A tryptophan on one of the helices of holo-[acyl-carrier-protein] synthase is the landmark of this site, and both chains of the starting antibody Fv gather around it. Every structure here is predicted, and each verdict on binding is computed from those models rather than measured.

Target sequence: MPPTAPGPELLVRPGVDVLCLGELDRLTTRPWFLRYAYSDRELGLAGALGPARRREFLAARFAAKEAVAKALGRGFGRGLAPRHIEIDRRDDGRPEVRLIGPATAHAARVGAITVSISHKNGVAVAVALAHLRPE

Starting Fv: VH: EVTLKESGPALVKPTQTLTLTCTFSGFSLSASRYTVGWIRQPPGKALEWLANIYYDDKKSYNPSLKNRLTISKDTSKNQVVLTMTNMDPVDTATYYCARLWGFAEFVWGQGTMVTVSS VL: DIQMTQSPSSLSASVGDRVTITCLASEDVDNLLAWYQQKPGKAPKLLIYAADELESGVPSRFSGSGSGTDYTLTISSLQPEDFATYYCQQYGSRRWTFGGGTKVEIK

The two are predicted to dock like this:
């Protein structure tokens, strides 16, 4: 007996974003941008870091938010801001995506969103995979 | 210093296609995190947004102008191009390009006047 | 599209007066709102971005306030060079929209 028939086909959409850490340096000194781009929880986590790690933290999260938005097929605007795609940490330290506020409109359509973030030589890269439910 | 310069014909006949070019200096269209838009202003009237193109080549258009508009960019020439079909005398206006960078930094061109008449 | 209702359409004031101009958005624009000054024959000049951030080189008598759908530009002490038309613009969506403009005339 073959071990399995193929299961239902999963729709997976990737999103990728690349960000030079210096791109946000001027913006992340501005309170209006911090409130626009990051949730209160993310800002609390950032506030516990020293300047170099805070810079990397903020850039990495912004790249991840962009990657997730691309994977969902949605740009920011019309009520959706980067702060609504919250990047938290799992107990094992891996990033975890939470859709909050207006972003929850995508929650019924989404089975899972995973993100991986890496940085090297002043560049952050984020990759997101959105596992969408069949209609 | 970033500057934008609009160029194109000053006079267009009705039904013709208008092509406008925005040329950037001090800024490269190969960069990230920008939006370039086209805006027009008929004489004595308010500003009207026409189209946007994003750094990742996504586009948006004013829906009241239906399918008359096409926006594109040529990174090798550092230019953004707007095409508007089926011109009519009511389209007489000053046409501007503008760039938004990082949600904060708007830079406008000086504008180019386009007159549509027989 | 997000409609921007700007008021008043014109006003007349004396040098030294406090002037306020309002902009009402049909939807929340998340403070991504700009104010421009435009003089005849010139491109618009950015005064305020992100609702309340003063652009570099703009005099401190200009200020912006508001949130959500309601936004205000204030000139605390009107100067002769402030004769111009003022526009608000939302950029909180993919489709930018402008207010109808406010012409400020100095007596």

H: and L: mark the binder's heavy and light chains, and unprefixed residues belong to the target. Numbering runs sequentially along each chain, not by an antibody scheme. The incumbent is the best design so far.

## Trial 1: H:Phe103 to Ile

H:Phe103, in CDR-H3, sits in an aromatic cluster formed by the target's Trp32, Phe33, Tyr36 and Phe62. Once Ile is introduced, the Fv becomes a weaker predicted binder. No reliable pose emerges, but a shorter, branched side chain probably fills the cluster less well than the ring does.

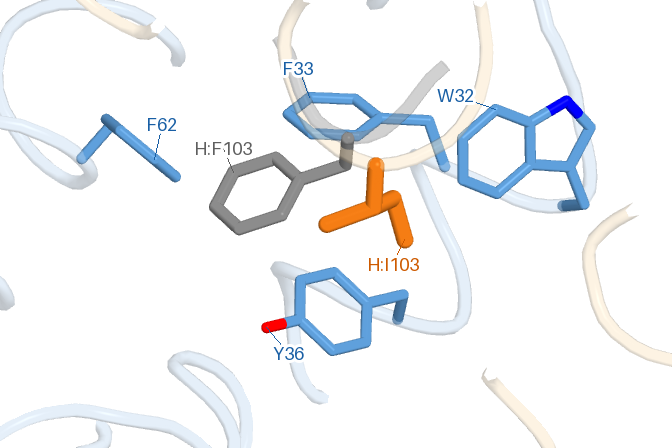
H:Phe103 to Ile, with the old side chain gray, the new one orange, and target Trp32, Phe33, Tyr36 and Phe62 blue. Throughout, dashed lines are the polar contacts of just the one model drawn; the text goes by what most predictions agree on, which may be fewer bonds.

## Trial 2: L:Leu32 to Val

L:Leu32, in CDR-L1, rests against Tyr36. Placed in the incumbent, Val shifts predicted binding unfavorably. The complex is too uncertain to read contacts from, though Val, being a carbon shorter, may fall short of the tyrosine.

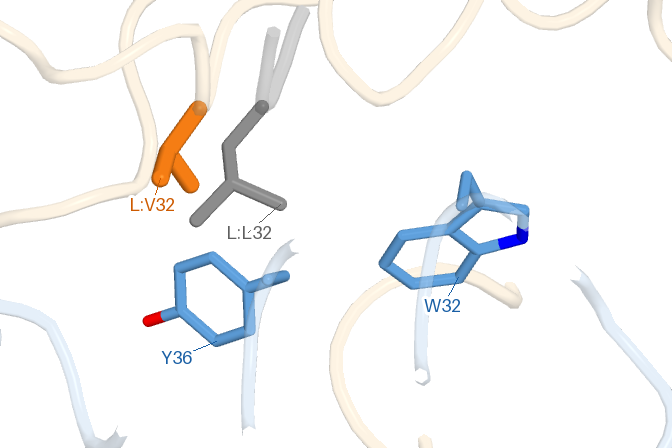
L:Leu32 to Val beside target Trp32 and Tyr36.

## Trial 3: L:Leu32 to Trp

The same leucine on Tyr36 now becomes a large aromatic. The calculations indicate that Trp disfavors complex formation, and they give no dependable pose. With smaller and larger replacements both losing, the space seems to suit something of leucine's size and shape.

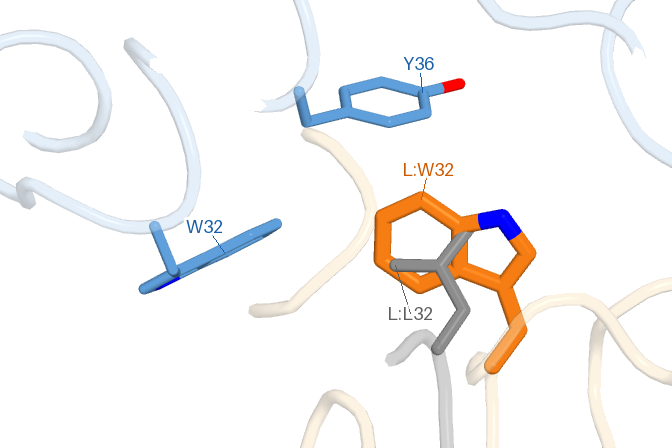
L:Leu32 to Trp beside target Trp32 and Tyr36.

## Trial 4: L:Ala50 to Lys

L:Ala50, in CDR-L2, lays its methyl group against Trp32. The Lys variant comes out as a predicted affinity loss. Its placement is unresolved, but a long, charged side chain is plausibly hard to accommodate so near the indole.

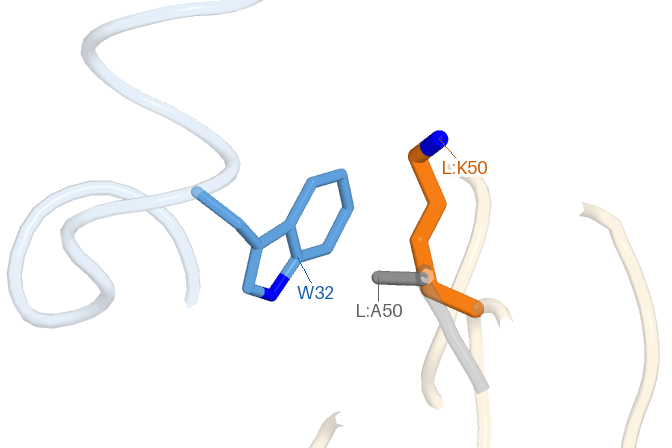
L:Ala50 to Lys next to target Trp32.

## Trial 5: H:Arg33 to Lys

H:Arg33, in CDR-H1, forms salt bridges with Asp17, Glu23 and Glu66, hydrogen-bonds to the Val18 backbone and leans on Leu19. Against the incumbent, Lys is predicted to make a poorer binder. There is no trustworthy pose to inspect. Since the charge is kept, the likely difference is arginine's longer reach and its flat guanidinium group, which can serve several partners at once.

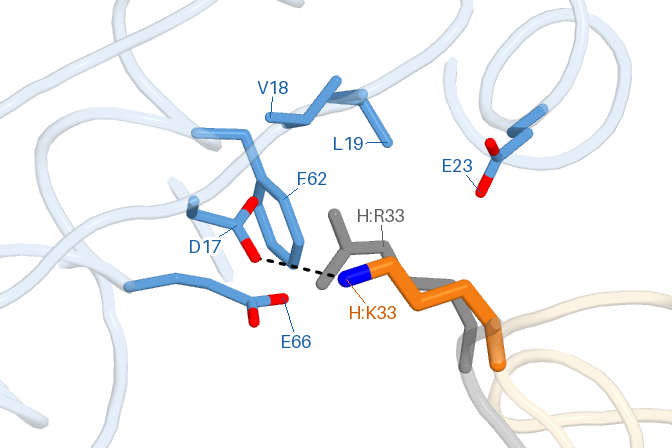
H:Arg33 to Lys among target Asp17, Val18, Leu19, Glu23, Phe62 and Glu66.

## Trial 6: Combined light-chain edits

The edits are L:Leu32 to Ile, L:Ala50 to Trp, L:Glu53 to Tyr and L:Arg94 to His. Beforehand, L:Leu32 touches Tyr36, L:Ala50 and L:Glu53 touch Trp32, and L:Glu53 also pairs with Arg30. L:Arg94 has no consistent target contact.

If these go in together, binding is expected to weaken. The model cannot place this variant with confidence. Crowding at Trp32 and removal of the Arg30 salt bridge are reasonable suspects, but no single edit can be blamed. The starting design is still the incumbent.

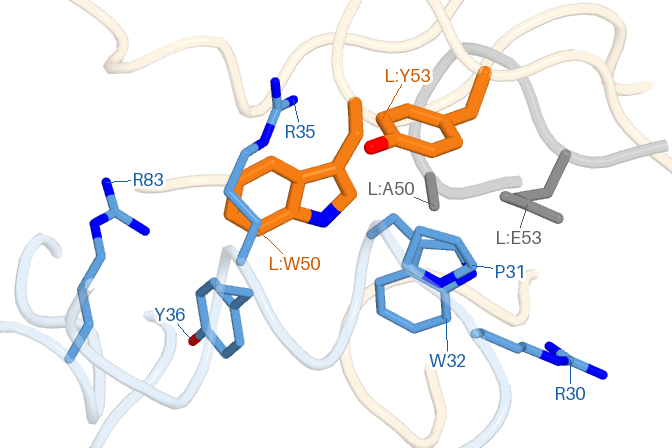
L:Ala50 to Trp and L:Glu53 to Tyr, with target residues including Arg30, Trp32 and Tyr36.

## Trial 7: L:Gly92 to Tyr

L:Gly92, in CDR-L3, makes a backbone-to-backbone hydrogen bond with Arg78 in a target loop. With Tyr introduced, the Fv becomes a tighter predicted binder and takes over as the incumbent.

L:Tyr92 hydrogen-bonds to the Gly79 backbone and packs against that residue. Elsewhere, H:Tyr54 meets Arg78, H:Asp56 forms a salt bridge with it, and H:Phe103 reaches Phe76, while H:Arg33 loses its bond to Val18. The gain may come from this broader hold on the loop as much as from the tyrosine itself.

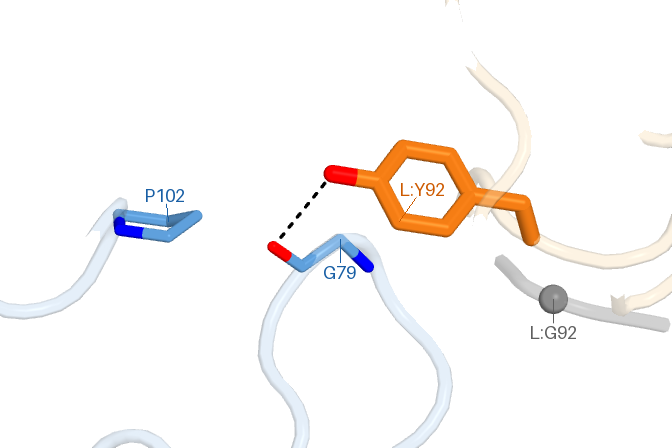
L:Gly92 to Tyr with target Gly79 and Pro102.

## Trial 8: H:Tyr54 to Glu

H:Tyr54, in CDR-H2, now lies against Arg78. Putting Glu into the incumbent shifts predicted binding sharply for the worse, with no credible pose. An acid near an arginine looks attractive on paper, but a salt bridge needs the proper geometry, and the ring probably supplies packing that Glu cannot.

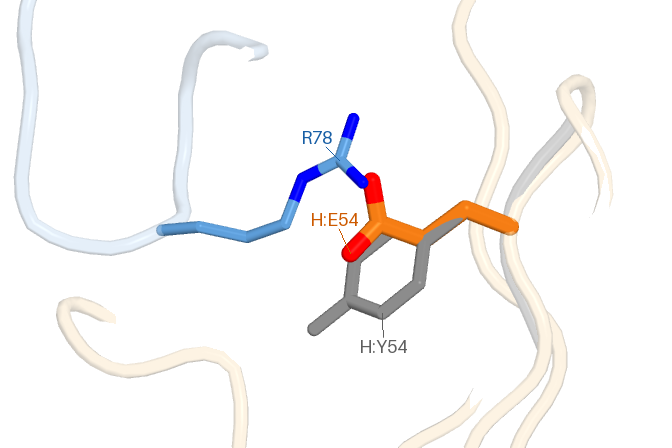
H:Tyr54 to Glu, laid onto the earlier design's pose, with target Arg78.

## Trial 9: H:Trp101 to Tyr

H:Trp101, in CDR-H3, contacts Leu27. By calculation, Tyr disfavors complex formation. The new residue keeps no stable contact with the target, which suggests that the smaller ring cannot span the gap to the helix.

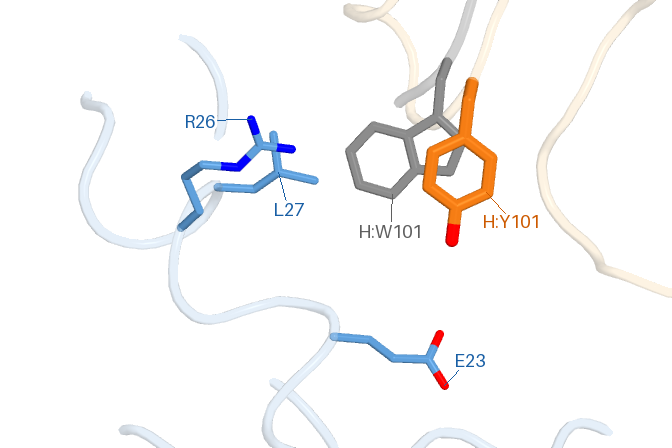
H:Trp101 to Tyr near target Glu23, Arg26 and Leu27.

## Trial 10: Edits across both chains

This trial combines H:Phe103 to Arg, L:Asp30 to Ala, L:Tyr91 to Ala and L:Tyr92 to Phe. In the incumbent, H:Phe103 touches Trp32, Phe33, Tyr36, Phe76 and Gly77, and L:Asp30 pairs with Arg83. L:Tyr91 grazes Gly77, and L:Tyr92 holds Gly79.

The result is a large predicted affinity loss, without a settled pose. Burying a charge among aromatics while deleting a salt bridge could explain it, although the effects cannot be separated.

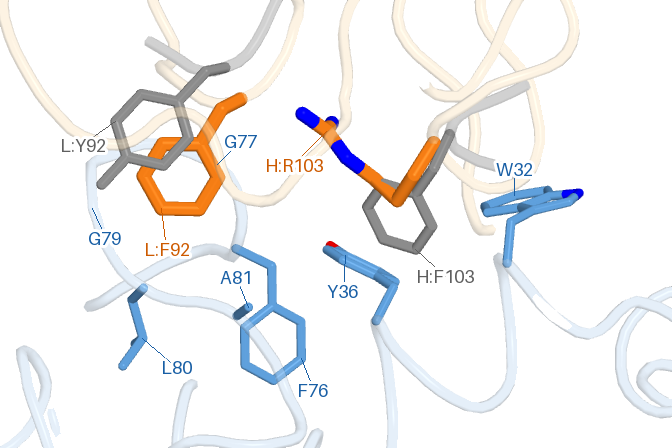
H:Phe103 to Arg and L:Tyr92 to Phe, with target residues including Trp32, Tyr36, Phe76 and Gly79.

## Trial 11: L:Tyr92 to Asp

L:Tyr92 engages Gly79 through packing and hydrogen bonds. Compared with the incumbent, Asp is predicted to give a better binder, and it is carried forward.

L:Asp92 sits against Gly77 and hydrogen-bonds to the Arg78 backbone. H:Arg33 regains its Val18 bond and packs against Leu19, and L:Ile2 meets Arg78. In exchange, H:Tyr54 and H:Asp56 let go of Arg78, and H:Phe103 leaves Gly77. A short polar residue may suit the accessible backbone of this glycine-rich loop while letting CDR-H1 settle back.

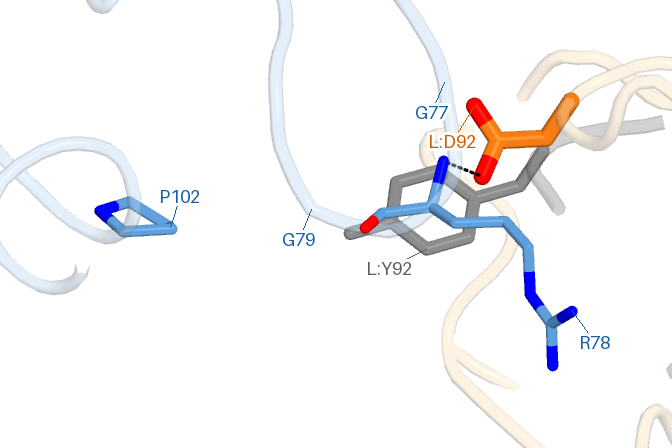
L:Tyr92 to Asp with target Gly77, Arg78, Gly79 and Pro102.

## Trial 12: H:Phe103 to Val

H:Phe103 once again contacts Trp32, Phe33, Tyr36 and Phe62. If Val replaces it, binding is expected to weaken greatly. H:Val103 keeps the rest of the cluster but misses Phe62, and L:Asp30 comes off Tyr36. The likely cost is an unfilled hydrophobic space beside Phe62.

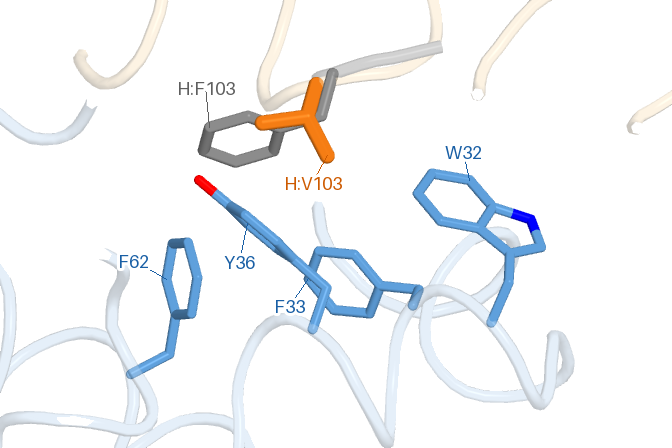
H:Phe103 to Val among target Trp32, Phe33, Tyr36 and Phe62.

## Trial 13: L:Asp30 to Gln

L:Asp30, in CDR-L1, touches Tyr36 and forms a salt bridge with Arg83. Once Gln is in, the modelled binding is weaker.

L:Gln30 contacts Gly79 and hydrogen-bonds to Arg83 and the Leu80 backbone, and L:Glu27 picks up Arg78. However, H:Tyr55 loses a hydrogen bond to Glu66, and H:Trp101 leaves Leu27. The new neutral bonds apparently do not repay the lost charge pair and heavy-chain contacts.

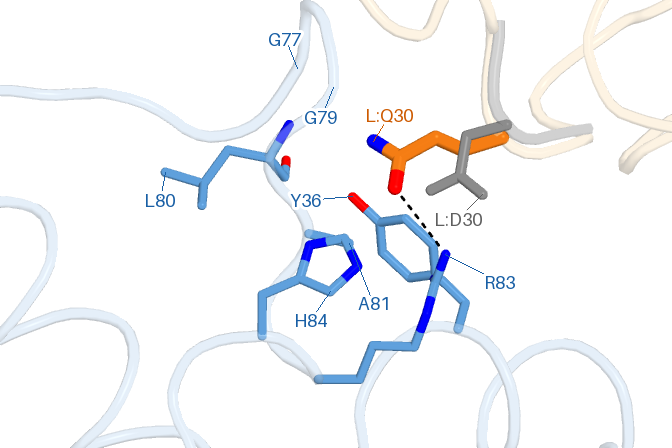
L:Asp30 to Gln, with target residues including Tyr36, Gly79, Leu80 and Arg83.

## Trial 14: H:Ser32 to Arg

H:Ser32, in CDR-H1, only brushes Glu23. Arg, placed in the incumbent, moves predicted binding unfavorably.

H:Arg32 forms a salt bridge with Asp17 and bonds to the Val18 backbone, but it also lies close to the positive Lys70. The H:Tyr55 bond to Glu66 and the H:Trp101 contact with Leu27 disappear. Repulsion and those losses probably outweigh another cation at a patch that H:Arg33 already serves.

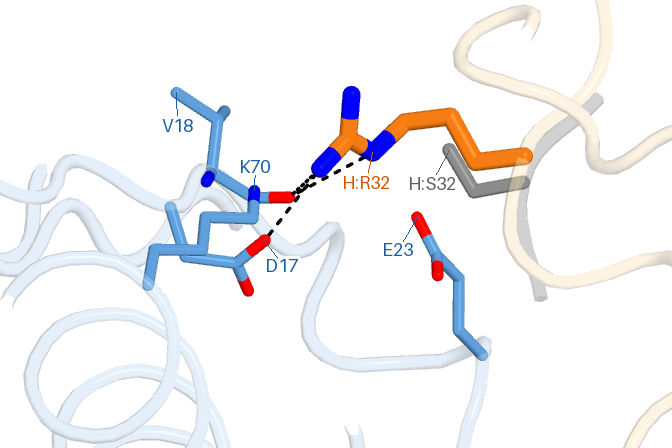
H:Ser32 to Arg near target Asp17, Val18, Glu23 and Lys70.

## Trial 15: Combined heavy-chain edits

The edits are H:Asp56 to Glu, H:Lys58 to Glu, H:Gly102 to Met and H:Phe103 to Val. The first two, in CDR-H2, start without lasting target contacts. H:Gly102 skims Leu27 and Trp32, and H:Phe103 occupies the aromatic cluster. The calculations indicate that the set favors complex formation, so it becomes the incumbent.

H:Met102 packs against Leu24, Leu27, Phe33 and Phe62, while H:Val103 covers Trp32, Phe33 and Tyr36. H:Glu56 just grazes Lys70, and H:Glu58 has no regular partner. H:Tyr55 loses its bond to Glu66, and L:Asp30 leaves Tyr36.

Val alone is a large predicted loss in trial 12, so its companions more than compensate. The natural inference is that the flexible Met fills the vacated space by Phe62, but no variant separates it from the CDR-H2 edits.

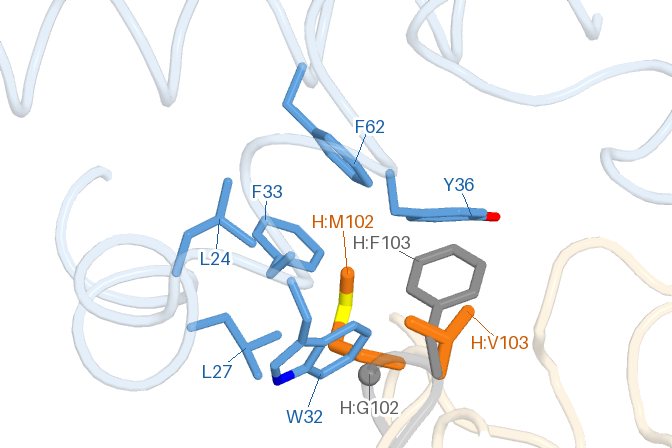
H:Phe103 to Val and H:Gly102 to Met among target Leu24, Leu27, Trp32, Phe33, Tyr36 and Phe62.

## What the predictions favor

The best design overall comes from trial 15 and is predicted to bind far better than the start, with a confidently modelled interface. It carries H:Glu56, H:Glu58, H:Met102, H:Val103 and L:Asp92.

Final Fv: VH: EVTLKESGPALVKPTQTLTLTCTFSGFSLSASRYTVGWIRQPPGKALEWLANIYYEDEKSYNPSLKNRLTISKDTSKNQVVLTMTNMDPVDTATYYCARLWMVAEFVWGQGTMVTVSS VL: DIQMTQSPSSLSASVGDRVTITCLASEDVDNLLAWYQQKPGKAPKLLIYAADELESGVPSRFSGSGSGTDYTLTISSLQPEDFATYYCQQYDSRRWTFGGGTKVEIK

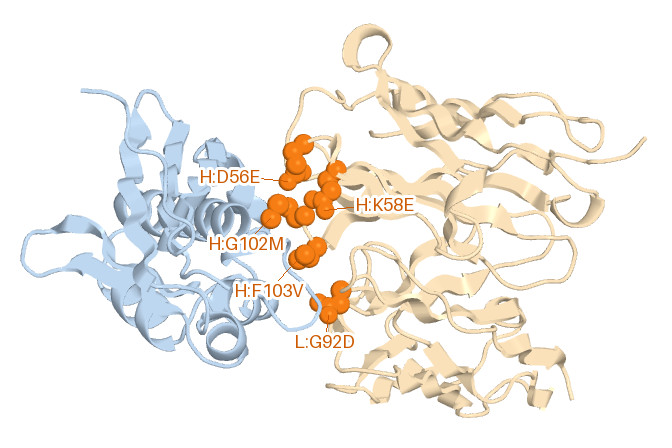
The final complex, with the target pale blue, the binder pale orange, and side chains that differ from the start as orange spheres.

At the center, the predictions favor a hydrophobic CDR-H3 that fills the aromatic cluster as far as Phe62, using either H:Phe103 or, in the best design, H:Met102 with H:Val103. H:Trp101 supplies a large ring against Leu27, and L:Leu32 a medium aliphatic chain against Tyr36. Trp32 is enclosed by the small H:Ala104 and L:Ala50, along with L:Tyr49 and L:Glu53.

Around that core, they favor complementary charges. H:Arg33 serves the acidic patch of Asp17, Glu23 and Glu66, while H:Glu105, L:Glu53, L:Glu27 and L:Asp30 meet Arg26, Arg30, Arg78 and Arg83 respectively. At L:92, facing the loop backbone, Asp does best among the residues tried.

The models argue against shrinking H:103 without filling the space, resizing L:Leu32, putting Lys beside Trp32, or trading the H:Tyr54 ring for an acid. They also disfavor replacing H:Arg33 with Lys, neutralizing L:Asp30 and adding a cation near Lys70.